Researcher: The target is the DUF4325 domain-containing protein from Methanosarcinales; the sequence may be one domain of it. The binder is a nanobody, numbered sequentially along the chain shown.

Target: MNTLNEKVIRAIRIADHVFRHLAFRESADDLFSYISSLEESDVIIDFSGVESITRSFAHQYLKNKDMSKKRIIERNIPSNVIQMFELVKKQKSERVRIDAEPIEVVDVVCSF

Starting nanobody, the first reference: EVQLVESGGGLVQAGGSLRLSCVASGIISSSSTMAWYRQPPGNERDWVATIAGGYTHYADSVKGRFTVSRDNAKNTLYLQMNSLEPEDTATYYCWDLRRGIWGQGTLVTVSS

Structure prediction before any mutation:
């Protein structure tokens, strides 16, 4: 009983599941690795509580969403996140594939 | 292949402190998203804290009292819990976002 309804739709609050500051493309990869492992066919991503997003995260997120076999339903997207998604979508439709060469600056994250 | 094992739970008086550990049996990326969740008796699993790269974030109910950290050399995630309250009584779970895996949980009981 309890598993049947859960197998159709899963809700994820991204600020809780990932973080309020969507900074690293690796976290977008982590998120969609998790989404791909779910039994549910539909996934609601709730953006409540997200404070910031980088271009790197947004680019990777949208790429992973396009490749996902799940139906992704997005809710409560803050205006700054909407603006970033629209910016990245314009760059994608203009065929700026060369912009995918920049490697993430992991060194900054691993400072001790 | 990767397993998460929590430890450090136990019985503690209100106002006390505990440090939880979550040891991973395999290599975990220093930038991967990991989190602590807790499940109070008879309730749903609630988010507590997240660490992603160099960023940390906390549920409002634990801010200023709990600190999440990790030691990448030991593949260990920590949760330092100070000023414990009876409402902190729960089974605490470690979560690895990318692999979608939970630990078995460690019970924390806070008596008044």
């Amino acid at each position: 009983m309890n598993t049947l309804n859960e197998k159709v739709i899963r809700a994820i609050r991204i600020a809780d599941h990932v973080f309020r500051h969507l900074a690293f493309r690796e976290s977008a990869d982590d998120l969609f690795s998790y989404i791909s492992s779910l039994e549910e066919s539909d996934v609601i991503i709730d953006f409540s509580g997200v404070e910031s997003i980088t271009r790197s995260f947004a680019h990777q997120y949208l790429k992973n969403k396009d490749m996902s076999k799940k139906r992704i339903i997005e809710r409560n997207i803050p205006s700054n996140v909407i603006q970033m998604f629209e910016l990245v979508k314009k760059q994608k439709s203009e065929r700026v594939r060369i912009d995918a060469e920049p490697i993430e600056v992991v060194d900054v994250v691993c400072s001790f | 292949e990767v397993q998460l094992v929590e430890s450090g739970g136990g019985l503690v008086q209100a106002g006390g402190s505990l440090r939880l550990s979550c040891v991973a049996s395999g290599i975990i990326s220093s930038s991967s998203t990991m989190a602590w969740y807790r499940q109070p008796p008879g309730n749903e699993r609630d988010w507590v804290a997240t660490i992603a790269g160099g960023y940390t974030h906390y549920a409002d109910s634990v801010k200023g009292r709990f600190t999440v950290s990790r030691d990448n050399a030991k593949n260990t995630l920590y949760l330092q819990m100070n000023s414990l309250e009876p409402e902190d009584t729960a089974t605490y779970y470690c979560w690895d976002l990318r692999r979608g895996i939970w630990g078995q949980g460690t019970l924390v009981t806070v008596s008044s």

Which designs count as likelier binders is judged from interface scores on computed structures, not from measurements. Round 1 has one mutation, L to N at position 97. What does it do?

Modeller: It is less likely to bind, by the model. Position 97 lies in CDR3, the third of the loops a nanobody normally uses to grip its target. N is about the size of L but polar, so it gives up greasy surface. Neither version is placed reliably on the target, so no contact can be blamed. The starting nanobody stays the reference.

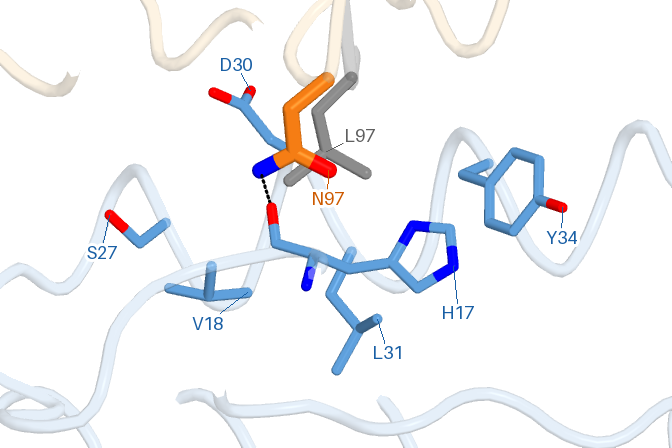
L97N in close-up, with the old side chain in gray, the new one in orange and the target's H17, V18, S27, D30, L31 and Y34 in blue. The close-ups each come from a single predicted structure, whose polar contacts are dashed; the text follows the consensus of the predictions, so the two can differ.

Researcher: Round 2 moves to CDR2, with A to E at position 52. How does that fare?

Modeller: It is a poorer predicted binder than the reference, which stands. The mutation replaces a tiny, nonpolar side chain with a longer, negatively charged one. With no trustworthy placement before or after, the contacts leave the result unexplained.

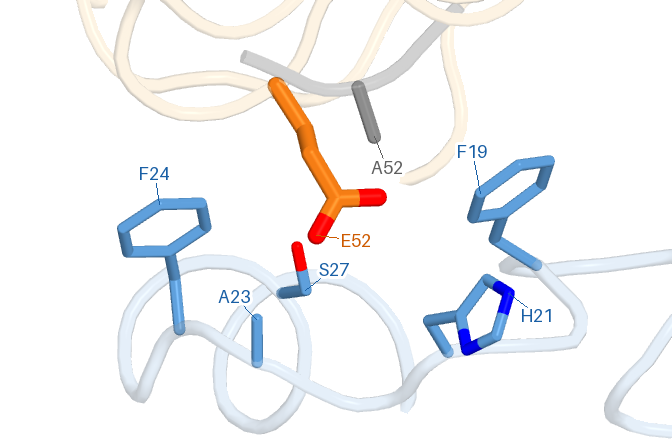
A52E in close-up, with the target's F19, H21, A23, F24 and S27.

Researcher: Round 3 returns to position 97, now L to E. Does a charge there help?

Modeller: No, the model again makes it less likely to bind than the reference. Like N, E removes the greasy character of L, and it adds a negative charge. That loss may matter, but the binding position is still too uncertain to show what L97 touches.

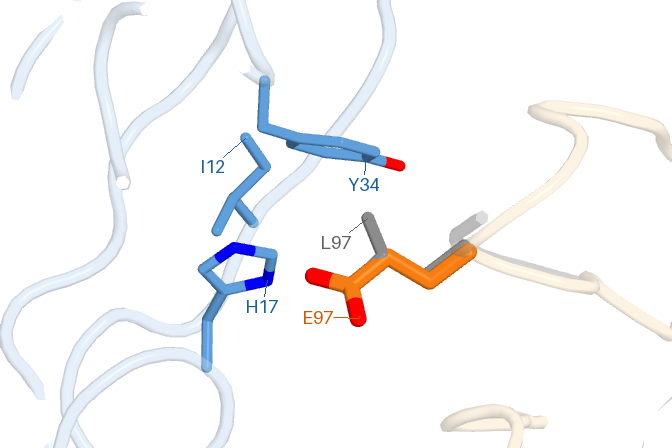
L97E in close-up, with the old binder laid onto the new pose and the target's I12, H17 and Y34 shown.

Researcher: In round 4 the mutation is S to D at position 31, in CDR1. What is the verdict?

Modeller: A poorer predicted binder, so the reference is kept. S is small and neutral; D is a little larger and negatively charged. The predictions do not settle where this loop sits on the target, so they offer no cause.

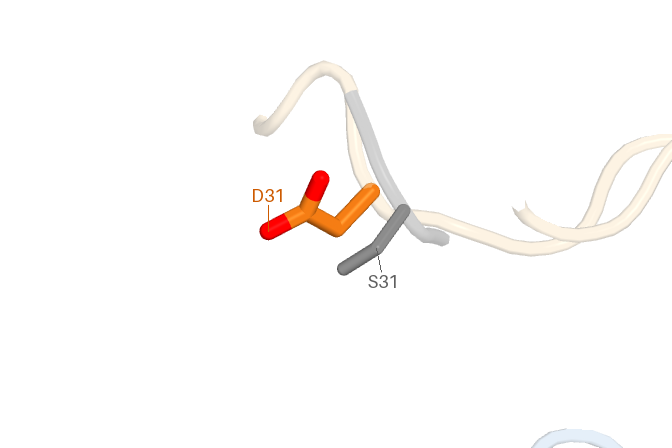
S31D in close-up, with the old binder laid onto the new pose and no target residue close enough to be drawn.

Researcher: Round 5 carries two mutations: G to H at position 54 in CDR2, and L to I at position 97 in CDR3. Do they work together?

Modeller: The pair is less likely to bind, by the model, and is not carried forward. L to I is mild, since both are greasy and equal in size, while G to H adds a whole ring where there was no side chain. Still, the two are tested only together, and without a dependable pose the fault can't be assigned to either.

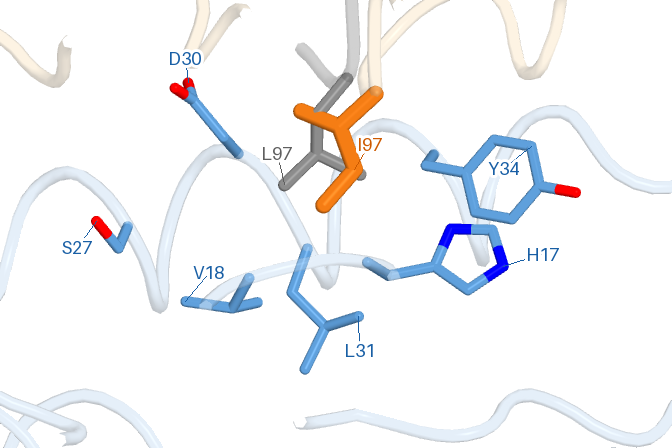
L97I in close-up, with the target's H17, V18, S27, D30, L31 and Y34.

Researcher: Round 6 is G to E at position 100, also in CDR3. What happens?

Modeller: Predicted binding is poorer than the reference's. G has no side chain and lets a loop bend freely; E brings length and a negative charge. Either change could hurt, but the uncertain placement doesn't say which.

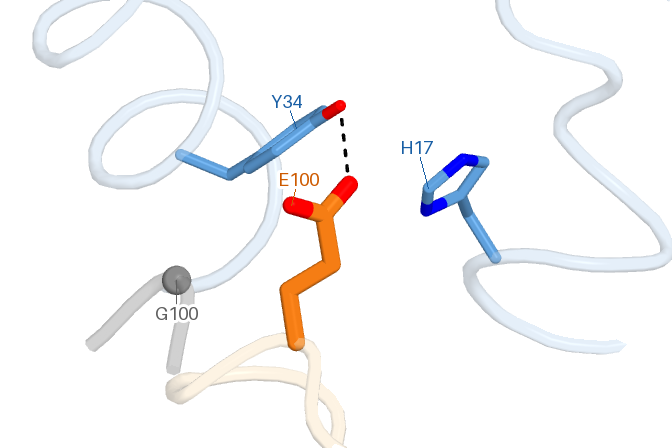
G100E in close-up, with the target's H17 and Y34.

Researcher: Round 7 puts D in place of T at position 33, in CDR1. Is that any better?

Modeller: It is worse: the model rates this variant less likely to bind. T and D are similar in size, so the main change is the added negative charge. What that charge would meet on the target remains unclear, and the reference is unchanged.

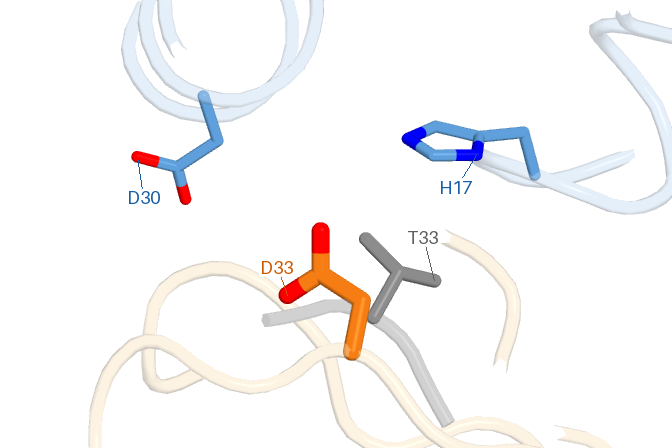
T33D in close-up, with the old binder laid onto the new pose and the target's H17 and D30 shown.

Researcher: Round 8 goes the other way on charge, with R to I at position 98 in CDR3. How does it compare?

Modeller: This one too is a poorer predicted binder, and the starting nanobody remains the reference. The mutation trades a long, positively charged side chain for a greasy one. Losing the positive charge may be costly, though no reliable contact exists yet to confirm it.

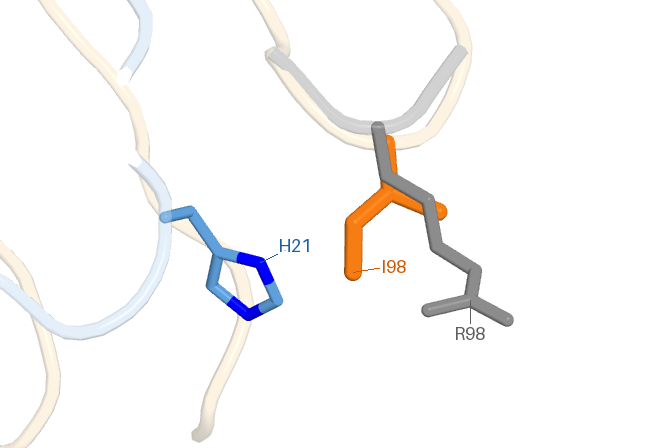
R98I in close-up, with the old binder laid onto the new pose and the target's H21 shown.

Researcher: Round 9 has two mutations, S to Y at position 32 in CDR1 and Y to N at position 55 in CDR2. What do they give?

Modeller: Together they make a better predicted binder, and the pair becomes the reference. The nanobody now has a confident predicted position on the target. Y32 lies against the target's E26, and its backbone hydrogen-bonds to the target's D30. N55 rests on the target's F24. Y32 offers far more contact surface than S, which may help, but nothing separates its share from that of N55.

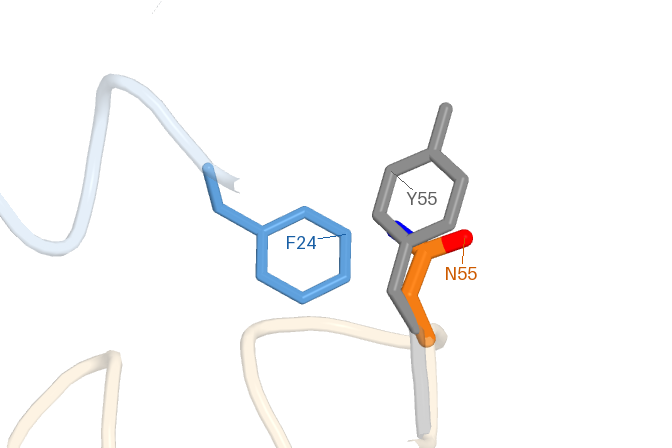
Y55N in close-up, with the old binder laid onto the new pose and the target's F24 shown.

Researcher: Against that reference, round 10 tries T to R at position 33. What changes?

Modeller: It is much less likely to bind, by the model, and the confident placement is lost. In the reference, T33 hydrogen-bonds to the target's S27 and D30, and its backbone also bonds to D30. R has a positive charge that could suit D30, but it is far longer than T, so lack of room is a likely reason.

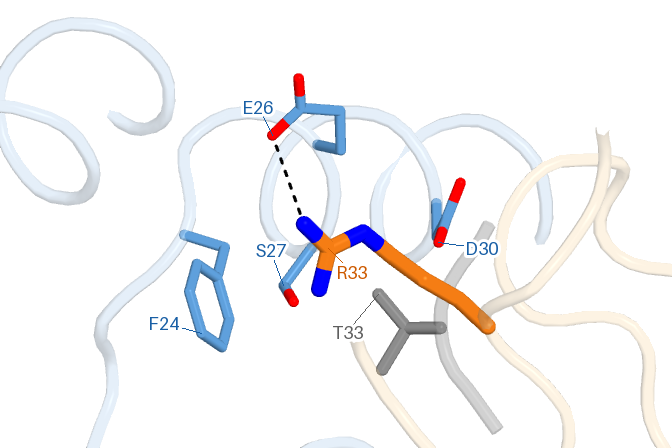
T33R in close-up, with the target's F24, E26, S27 and D30.

Researcher: Round 11 is H to Q at position 57, in CDR2. Does it matter?

Modeller: Yes, it is a better predicted binder and becomes the reference. H57 only grazes the target's F19, whereas Q57 lies firmly against it. Q is flexible and uncharged, which may let it settle along the aromatic ring.

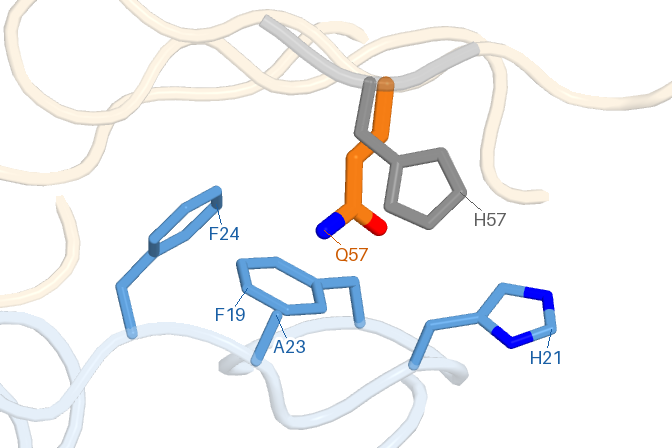
H57Q in close-up, with the target's F19, H21, A23 and F24.

Researcher: In round 12, position 100 changes from G to L. Is a greasy side chain useful there?

Modeller: The model says it makes binding less likely, even though L100 gains contacts. G100 has only a slight touch on the target's Y34; L100 packs against both H17 and Y34. But the whole nanobody shifts. T33, Q57 and W95 pick up new contacts with the target's S27, F24 and V18, while Y32 lets go of F24 and E26 and loses its backbone bond to D30. The likely reading is that the added bulk costs more in CDR1 than it earns in CDR3. The reference stays.

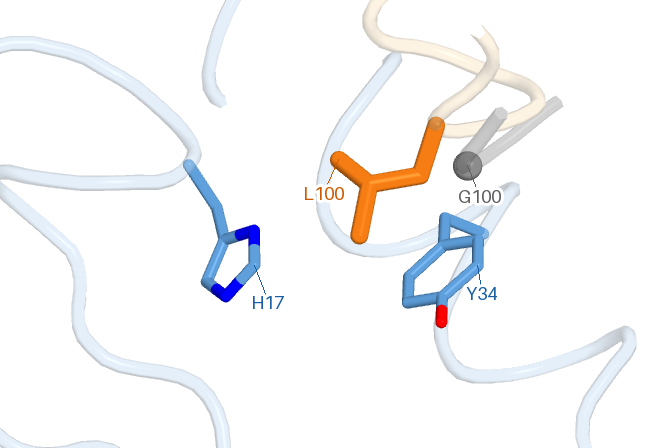
G100L in close-up, with the target's H17 and Y34.

Researcher: Round 13 takes position 97 from L to V. What does losing one carbon do?

Modeller: It gives a much better predicted binder, and a new reference. L97 packs on the target's H17, D30 and L31. V97 keeps its contact with D30, and its backbone now hydrogen-bonds to H17. Elsewhere, Q57 gains F24, while Y32 loses F24 and Y37 loses a hydrogen bond to the backbone of the target's D16. The smaller side chain may let the loop come close enough for that backbone bond. Since some contacts are lost too, the size of the gain isn't fully explained.

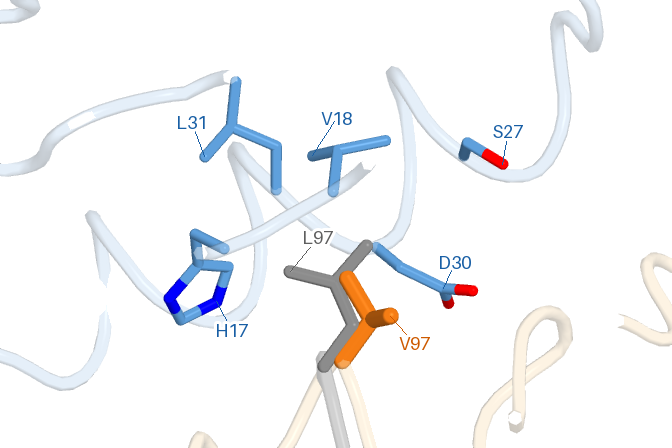
L97V in close-up, with the target's H17, V18, S27, D30 and L31.

Researcher: Round 14 combines Y to R at position 32 with R to I at position 98. How does the pair do?

Modeller: The pair is a poorer predicted binder, so the reference holds. R32 keeps Y32's contact with the target's E26 and its backbone bond to D30, and adds a salt bridge, an attraction between opposite charges, with D30. I98 still packs on D30 and S33 but loses R98's own salt bridge with D30. One charge pair seems to be swapped for another, with no net gain. The round can't say how either mutation would do alone.

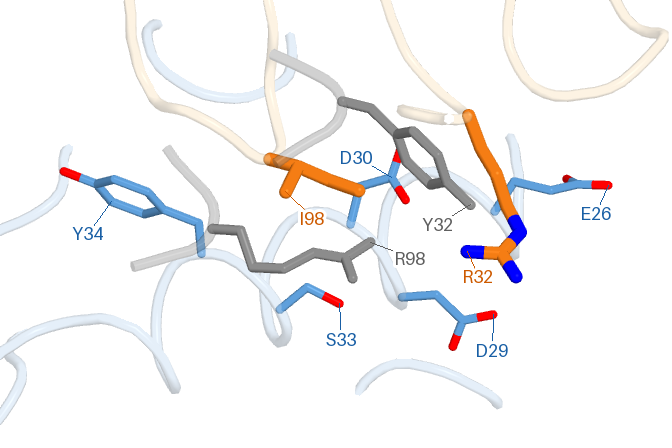
Y32R and R98I in close-up, with the target's E26, D29, D30, S33 and Y34.

Researcher: Round 15 also has Y to R at position 32, this time with T to H at position 33, and R98 is left in place. And now?

Modeller: This is more likely to bind than the reference, by the model, and replaces it. R32 forms a salt bridge with the target's E26, packs on E26 and D30, and keeps the backbone bond to D30. H33 still hydrogen-bonds to S27 and keeps its own backbone bond to D30; it gives up T33's side-chain bond to D30 but packs on V18 and S27. V97 also reaches V18. A positive charge beside acidic residues is a sensible fit, though the credit belongs to the pair.

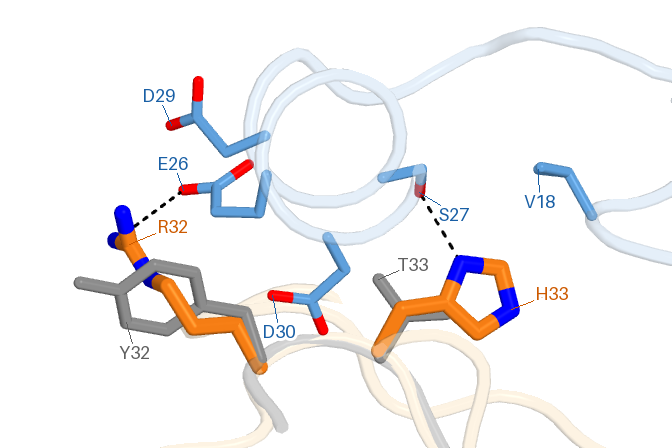
Y32R and T33H in close-up, with the target's V18, E26, S27, D29 and D30.

Researcher: Round 16 reverses the charge, R to E at position 32, and adds A to G at position 52. What results?

Modeller: Predicted binding gets worse, and the reference is kept. E32 still touches the target's E26 and keeps its backbone bond to D30, but the salt bridge and the packing on D30 are gone. G52 only brushes F24, where A52 packs on it. S31 gains a hydrogen bond to D30. Repulsion between E32 and the acidic target residues probably contributes, but the loss at position 52 can't be separated from it.

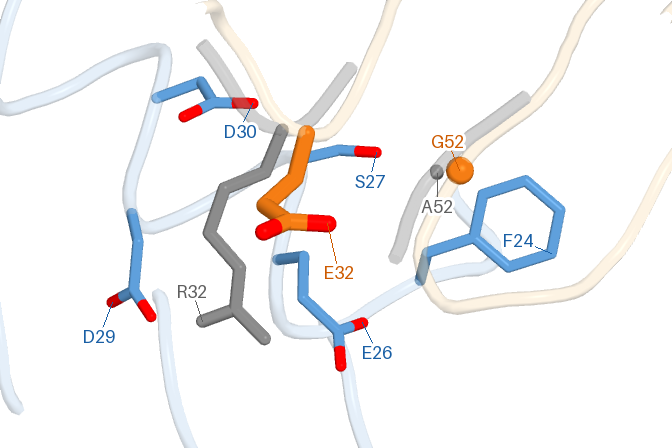
R32E and A52G in close-up, with the target's F24, E26, S27, D29 and D30.

Researcher: Round 17 pairs S to A at position 30, in CDR1, with G to N at position 53, in CDR2. Do such small changes register?

Modeller: Strongly: the variant is a much poorer predicted binder, and its confident placement disappears. In the reference, S30 and G53 make only marginal contact with the target's D30 and E26. Contacts that slight don't explain so large a drop, and the two mutations aren't separated.

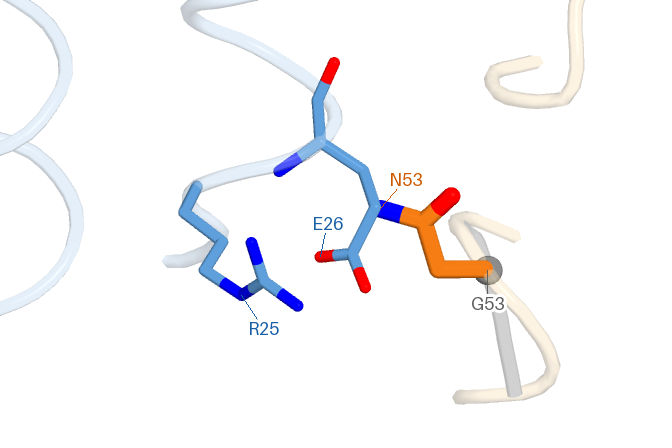
G53N in close-up, with the variant laid onto the earlier design's pose and the target's R25 and E26 shown.

Researcher: That is the last round. Which design stands as the best?

Modeller: The one from round 15, a much better predicted binder than the starting nanobody. It carries R32, H33, N55, Q57 and V97.

Final design: EVQLVESGGGLVQAGGSLRLSCVASGIISSSRHMAWYRQPPGNERDWVATIAGGNTQYADSVKGRFTVSRDNAKNTLYLQMNSLEPEDTATYYCWDVRRGIWGQGTLVTVSS

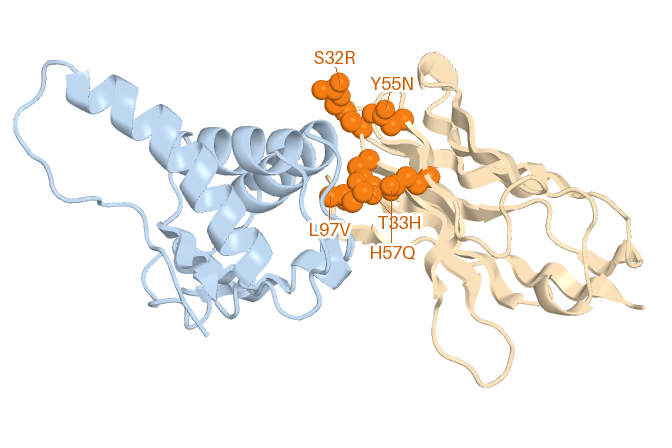
The whole final complex, with the target in pale blue, the binder in pale orange and the side chains that differ from the start as orange spheres.

Researcher: What, then, does this target want from a binder?

Modeller: The predictions favor three things. The first is positive charge facing the target's acidic E26 and D30. R98 pairs with D30 and also hydrogen-bonds to S33; both rounds that replace it with I do worse, though one carries a second mutation. R32 pairs with E26, but its benefit is seen only alongside H33.

The second is a close, modest fit over the aromatic F19 and F24. W47, from the framework, covers F19, while A52, N55 and Q57 pack on F24. Q57 is supported by a round of its own; N55 arrives together with another mutation.

The third is a CDR3 that sits snugly by H17. W95 packs on it and hydrogen-bonds to its backbone, and V97 adds a backbone bond. At 97, a small greasy side chain is favored: V clearly beats L, while N and E, tried before any confident pose existed, do worse than L. Position 33 wants a medium-sized side chain that can hydrogen-bond to S27, as T and H do; R and D both fare worse.

As for what to avoid, acidic side chains come first. Every one tried, at 31, 32, 33, 52, 97 and 100, lowers predicted binding, which fits a site containing D16, E26 and D30, although E32 comes with a second mutation. Keep G at 100, where both E and L do worse. Leave S30 and G53 alone as well: changing them together is very costly, for reasons the contacts don't reveal.